# Single edits to a minibinder against a DUF1579 family protein

The starting design was a 76-residue minibinder that rested three helices and their connecting loops on the strands and loops of its target, a DUF1579 family protein from Gemmatimonadota. Nothing was measured: all structures and effects on binding were computed predictions.

Starting design: MEEEFLKQYSLKEQLKIGFYWGKPMGFLITEEDIIDMADFIYEEHKKNNPDMDEEEYEKELEELNDLKDELLELVQ

Target: MMRSLLTLALLLTPAIVMSQSTPPAPPAPLSLFAKLVGEWEGEATAVMGPGARHLLRQTERVEAVAGATAFAVRGRGFEKMADGREQMTFDAFAVIYLDHDHATPRMRTFTMQGGNWADPEFTLTADGYQWSMRDPRAGLIRYEMKFDQEGRWVETGAVSRDDGATWFPIFEMKLRRVK

Co-folded model of the target and the binder:
């Protein structure tokens, strides 16, 4: 009598277990990008060559795609022209996703230079991410992202021509969420 | 500063470095950008080296202009 009632009570608990078995969000890199979902705006500075330091109004849009198994990132930079117009001089798109192991984060980037897509090295850091690529003429390029104390998206880029011993800054942005 | 870092390179190499920085960053490098970079490189060099060896500078300037023309053709 007592064992039968306890067995029935145990059968009634699977629903609670089922509700807690909802898969968590994808591993930490995708958790970071889930925090980035929305629209961001701020200022960026880019070094595009000797004497070519450009001030940009930078926007970033992040969307969860493929049922939150991937994230789309659209970055755009606008420069104010002499006549007061803004012109888009930077337009980049990236997909952040997991490899077939369901754990290793990957990135693929596309830029305004057609056919110039890349699969940079992409890693988590303690408080953000880092990605890098080698260009035979420009050198080793590295970008680092983190949130600042005000919750801004801070990202910096630098180039090394001595295999990472010294770094020259080429990019910096600081964005606030606007949506 | 970028001018301190780039001073160690020839004028031609400074233009080459500047052009290829933009590609990984996703910027469109236009004909105007190439011309402006080359002009800046030359003018900064003249400013920083008022007693230039004329023969040596003419060689470096020729190499700078040759690369400039090559890059202008590349982006068309």
């Amino acid at each position: 009598m007592m064992r039968s009632l306890l067995t029935l009570a145990l059968l009634l608990t699977p629903a609670i277990v089922m509700s807690q078995s909802t898969p968590p969000a994808p591993p930490a890199p995708l958790s970071l990008f889930a925090k980035l979902v929305g629209e961001w705006e701020g200022e960026a500075t880019a070094v595009m060559g000797p004497g070519a330091r450009h001030l940009l109004r930078q926007t970033e849009r992040v969307e969860a795609v493929a049922g939150a198994t991937a994230f789309a990132v659209r970055g755009r930079g606008f420069e104010k022209m002499a006549d007061g117009r803004e012109q888009m001089t930077f337009d980049a798109f990236a997909v952040i996703y997991l490899d077939h192991d369901h754990a290793t984060p990957r990135m693929r980037t596309f830029t305004m230079q057609g056919g110039n897509w890349a699969d940079p090295e992409f890693t988590l850091t303690a408080d953000g991410y880092q990605w890098s690529m080698r260009d035979p003429r420009a050198g080793l390029i590295r970008y680092e992202m983190k949130f600042d104390q005000e919750g801004r998206w801070v990202e910096t880029g630098a180039v090394s021509r001595d295999d990472g011993a010294t770094w020259f800054p080429i990019f910096e942005m600081k964005l606030r969420r606007v949506k | 500063m970028e001018e301190e870092f780039l001073k160690q390179y020839s004028l031609k190499e400074q233009l080459k470095i500047g052009f290829y920085w933009g590609k990984p960053m996703g910027f469109l490098i236009t004909e105007e950008d190439i011309i402006d970079m080359a002009d800046f490189i030359y003018e900064e060099h003249k400013k920083n080296n008022p007693d230039m060896d004329e023969e040596e500078y003419e060689k470096e300037l020729e190499e700078l202009n040759d690369l400039k023309d090559e890059l202008l053709e590349l982006v068309q």

At the center, binder Trp21, Pro24 and Met25 of helix 2 covered a largely hydrophobic strand surface, and the following loop set Phe27 against target Ala46, Met48, Leu56 and Phe90. Binder helices 1 and 3 flanked target Pro50, while binder Phe5, Tyr9 and Ile17 gathered around target Arg161.

1. The W21H candidate was compared with the starting design, and its binding was predicted to be worse. Binder Trp21 had lain against target Val47, Gly49, Ala138, Val159, Phe168 and Ile170; with histidine, the binder could not be placed reliably. The smaller, more polar ring probably suited this hydrophobic patch poorly, and the start remained the working design.

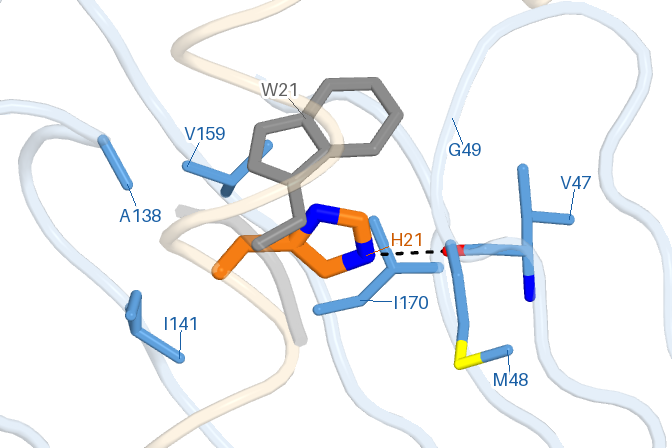
W21H is shown with the old side chain in gray, the new one in orange and target residues, including Val47, Val159 and Ile170, in blue. Only one of the repeated predictions is pictured each time, with dashes for its possible hydrogen bonds; the discussion ignores those that don't recur across predictions.

2. For F40Y, in helix 3, predicted affinity was essentially flat. Either ring rested on target Pro50 and Gly51, and the added hydroxyl found no new partner. The edit was not kept.

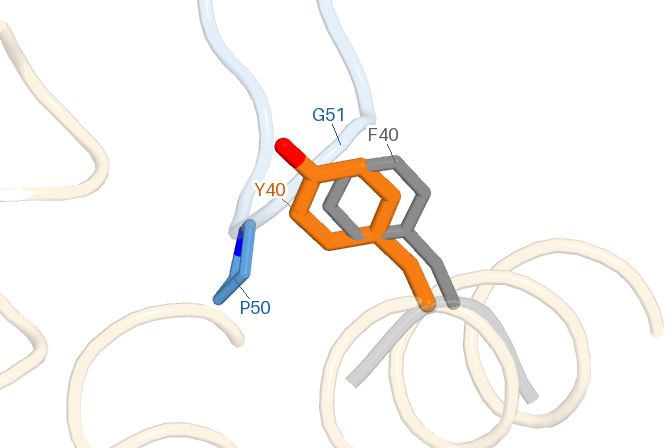
F40Y is shown beside target Pro50 and Gly51.

3. Making L6F in helix 1 was expected to improve binding. Leucine had touched only target Pro50, whereas phenylalanine also reached Gly49, where a flat ring may fit well against exposed backbone. Elsewhere, binder Trp21 gained a hydrogen bond to the backbone of target Ala138 but left Val47, and binder Met37 left target Pro50. This candidate became the working design.

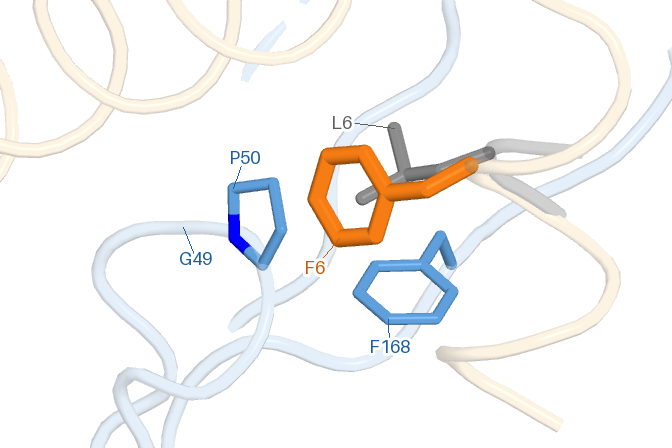
L6F is shown with target Gly49, Pro50 and Phe168.

4. Set against the working design, the I41L candidate was predicted to bind worse. Both side chains met target Pro50 from helix 3, and binder Phe6 and Pro24 even gained contacts with target Phe168 and Asp135, respectively. The contacts did not explain the decline, and isoleucine stayed.

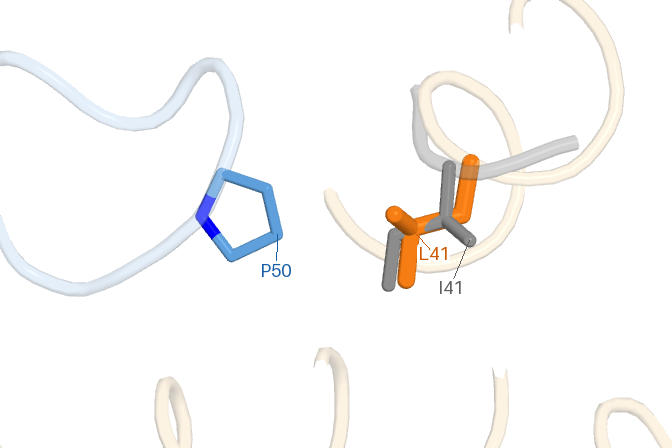
I41L is shown next to target Pro50.

5. With F27M, computed affinity stayed about level. From the binder loop, methionine still reached target Met48, Leu56 and Phe90, but traded Ala46 for His54, and the backbone hydrogen bond to target Gln113 disappeared. Retaining most of the hydrophobic packing may have sufficed. The edit was not adopted.

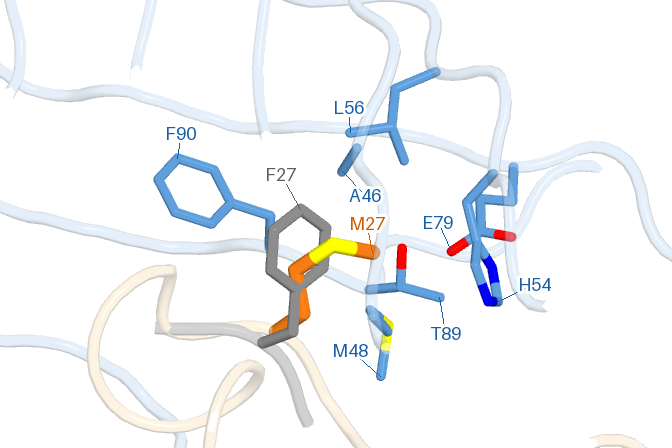
F27M is shown among target residues including Met48, His54, Leu56 and Phe90.

6. Introducing E13D in helix 2 was expected to leave binding much as it was. In the working design, binder Glu13 formed a salt bridge with target Arg161, while the shorter aspartate held no lasting contact. The bridge therefore seemed to contribute little, though glutamate was retained.

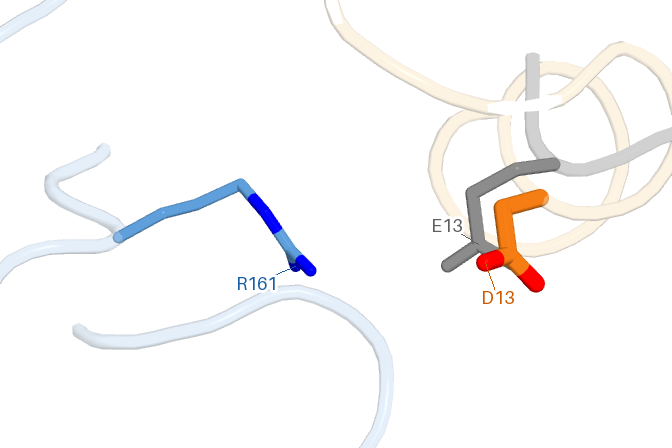
E13D is shown with target Arg161.

7. The F40Y edit, now on the design carrying L6F, was judged about equivalent in predicted binding. Tyrosine again reproduced the phenylalanine contacts with target Pro50 and Gly51, suggesting that the hydroxyl was tolerated but unused. The working design was unchanged.

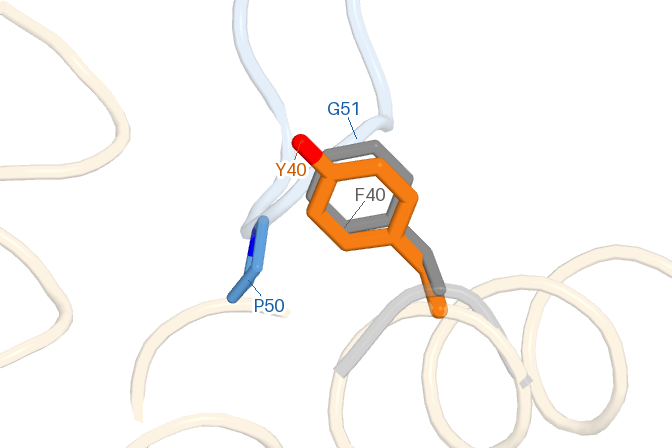
F40Y is shown against target Pro50 and Gly51.

8. For I29T, in the loop after helix 2, modelled affinity hardly moved. Isoleucine had no stable target partner, and threonine only grazed target Met48 and Gln113. A new hydrogen bond from binder Lys23 to target Gln113 brought no evident benefit, and the edit was dropped.

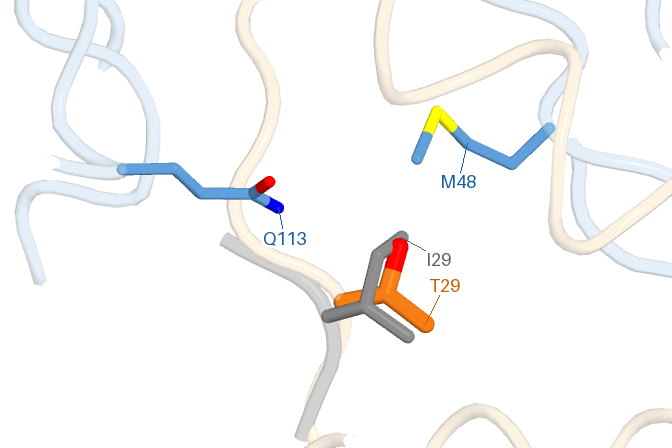
I29T is shown near target Met48 and Gln113.

9. Making I29V was predicted to have little effect on binding. Like threonine, valine merely brushed target Met48 and Gln113, so the position was probably too peripheral for polarity to matter. Isoleucine remained.

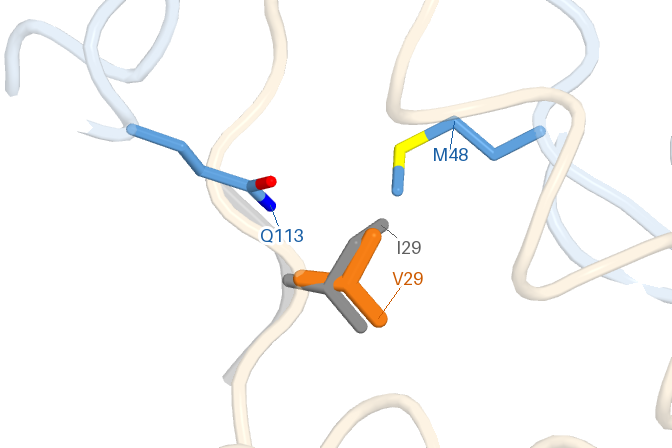
I29V is shown near target Met48 and Gln113.

10. The M37I candidate roughly matched the working design in predicted binding. This helix 3 position kept target Ala52 and exchanged Gly49 for Pro50. Gains elsewhere, including binder Phe27 against target Phe171, may have offset the loss of the hydrogen bond from binder Trp21 to target Ala138. The edit was set aside.

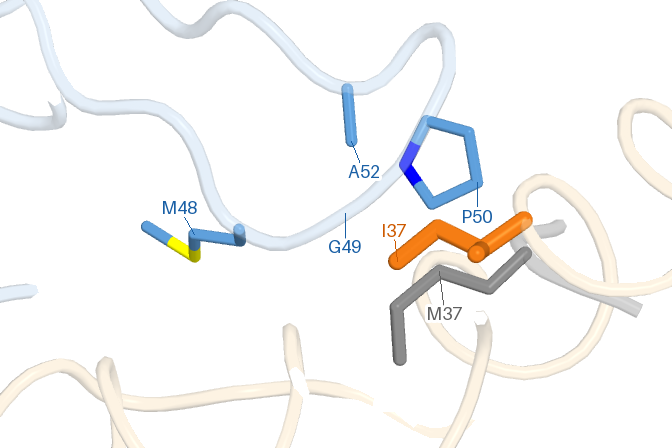
M37I is shown with target Met48, Gly49, Pro50 and Ala52.

11. With F27K, predicted affinity was about flat. Lysine kept target Met48 but gave up Ala46, Leu56, Phe90 and the backbone hydrogen bond to Gln113. It instead lay along target His54 and Thr89 and formed a salt bridge with Glu79, which plausibly compensated. Phenylalanine was retained.

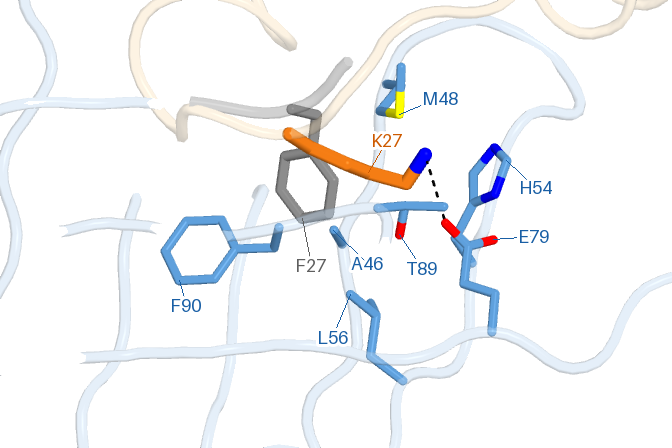
F27K is shown among target residues including Met48, His54, Glu79 and Thr89.

12. Introducing L28R in the same loop was expected to leave binding essentially untouched. Both residues leaned on target Met112 and made a backbone-to-backbone hydrogen bond with target Thr89. Such a bond needs no particular side chain, and arginine's aliphatic stem probably stood in for leucine. The edit was not kept.

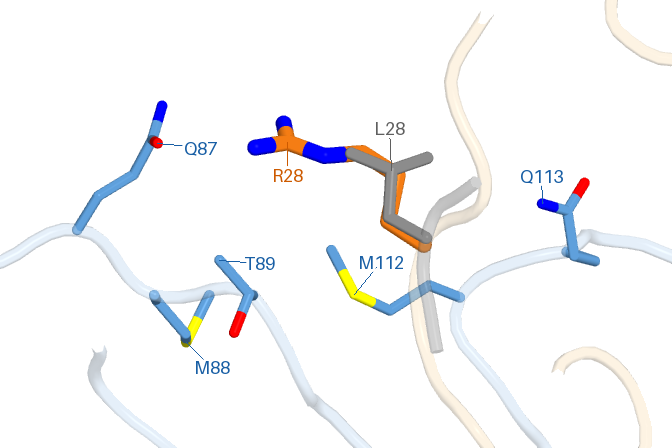
L28R is shown with target residues including Thr89 and Met112.

13. Compared with the working design, the W21M candidate was predicted to bind better. Methionine kept target Ile170 and reached Val47 and Met48, giving up tryptophan's hydrogen bond to Ala138 and its packing against Ala138, Val159 and Phe168. Binder Phe5, Phe6 and Pro24 gained target Val159, Phe168 and Met133, respectively, although binder Met25 left target Ile170. Taken with the histidine result, this suggested that the site favored a nonpolar side chain, and that a flexible one let its neighbors settle. The edit was carried forward.

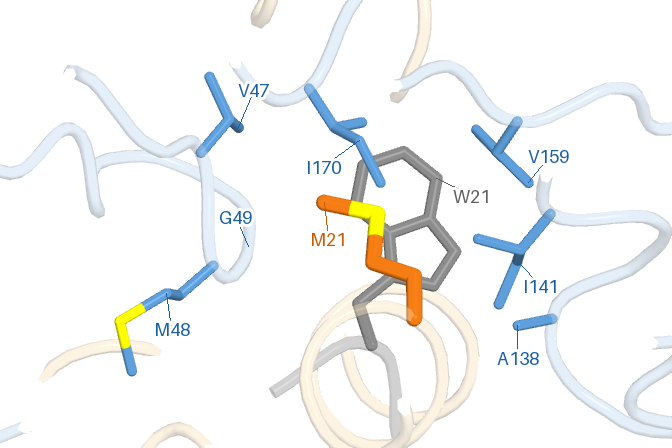
W21M is shown among target residues including Val47, Met48, Ala138 and Ile170.

14. For Q14S, in helix 2, computed affinity fell sharply. Binder Gln14 had only skimmed target Pro50, yet serine left the complex without a dependable modelled arrangement. So slight a contact did not explain the loss; glutamine may have supported the binder's own structure. The edit was rejected.

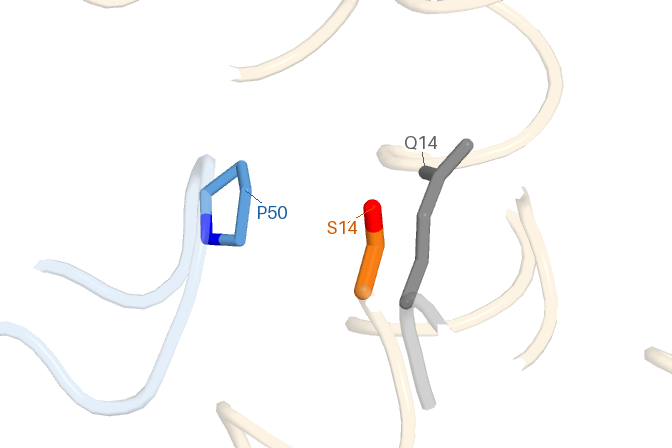
Q14S is shown beside target Pro50.

15. Making P24N, late in helix 2, was expected to strengthen binding. Asparagine kept proline's contact with target Ile141 and met Asp135 in place of Met133. Binder Met21 added target Ala138 and Val159; binder Met25 regained target Ile170 but left Tyr143 and Phe171, and binder Phe6 left target Phe168. A polar amide may have suited the nearby aspartate, or removing proline may have relaxed the helix. The edit joined the working design.

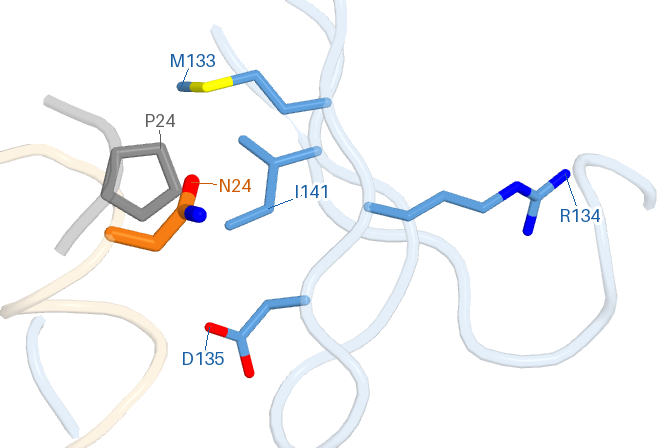
P24N is shown with target Met133, Arg134, Asp135 and Ile141.

16. The F5Q candidate was judged far worse than the working design in predicted binding. From helix 1, phenylalanine had covered target Val159, Arg161 and Phe168. Glutamine hydrogen-bonded to that arginine but packed only against Phe168. Binder Glu13 also lost its salt bridge, and binder Phe27 left target Phe171. Since E13D had removed the same bridge without evident cost, lost aromatic packing was the likelier cause. The edit was discarded.

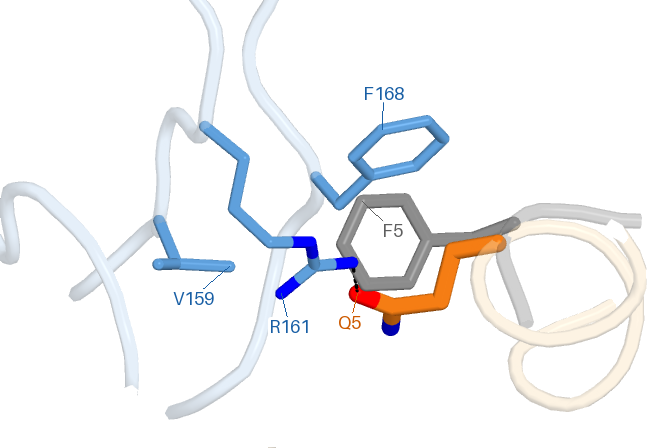
F5Q is shown with target Val159, Arg161 and Phe168.

The best design carried L6F, W21M and P24N. It was predicted to bind far better than the start, and its interface was modelled with confidence.

Final design: MEEEFFKQYSLKEQLKIGFYMGKNMGFLITEEDIIDMADFIYEEHKKNNPDMDEEEYEKELEELNDLKDELLELVQ

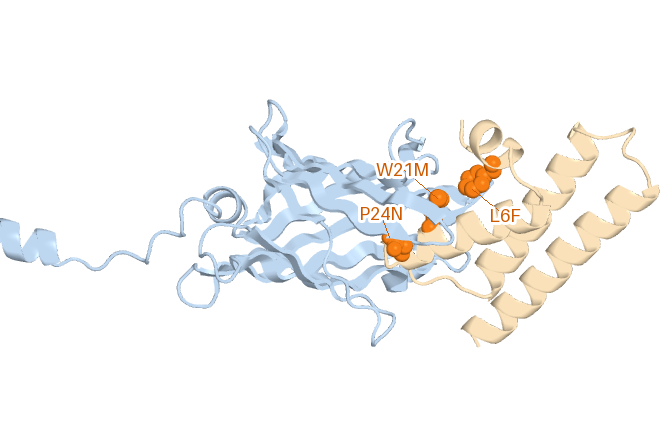
The final complex is shown with the target in pale blue, the binder in pale orange and the side chains that differ from the start as orange spheres.

Overall, the predictions favored hydrophobic packing on the target's strands and around its Pro50 loop. In the binder, this meant an aromatic ring at position 5 against target Val159, Arg161 and Phe168, another at position 6 over target Gly49 and Pro50, and a flexible, nonpolar methionine at position 21 against target Val47 and Ile170. Asparagine was preferred to proline at binder position 24, beside target Asp135 and Ile141. Binder positions 13, 27, 28, 29, 37 and 40 tolerated the replacements tried without gaining from them. The changes to avoid, by these predictions, were polar replacements at binder positions 5 and 21, even one offering a hydrogen bond, and two modest-looking edits near target Pro50: shortening binder Gln14 to serine and exchanging binder Ile41 for leucine.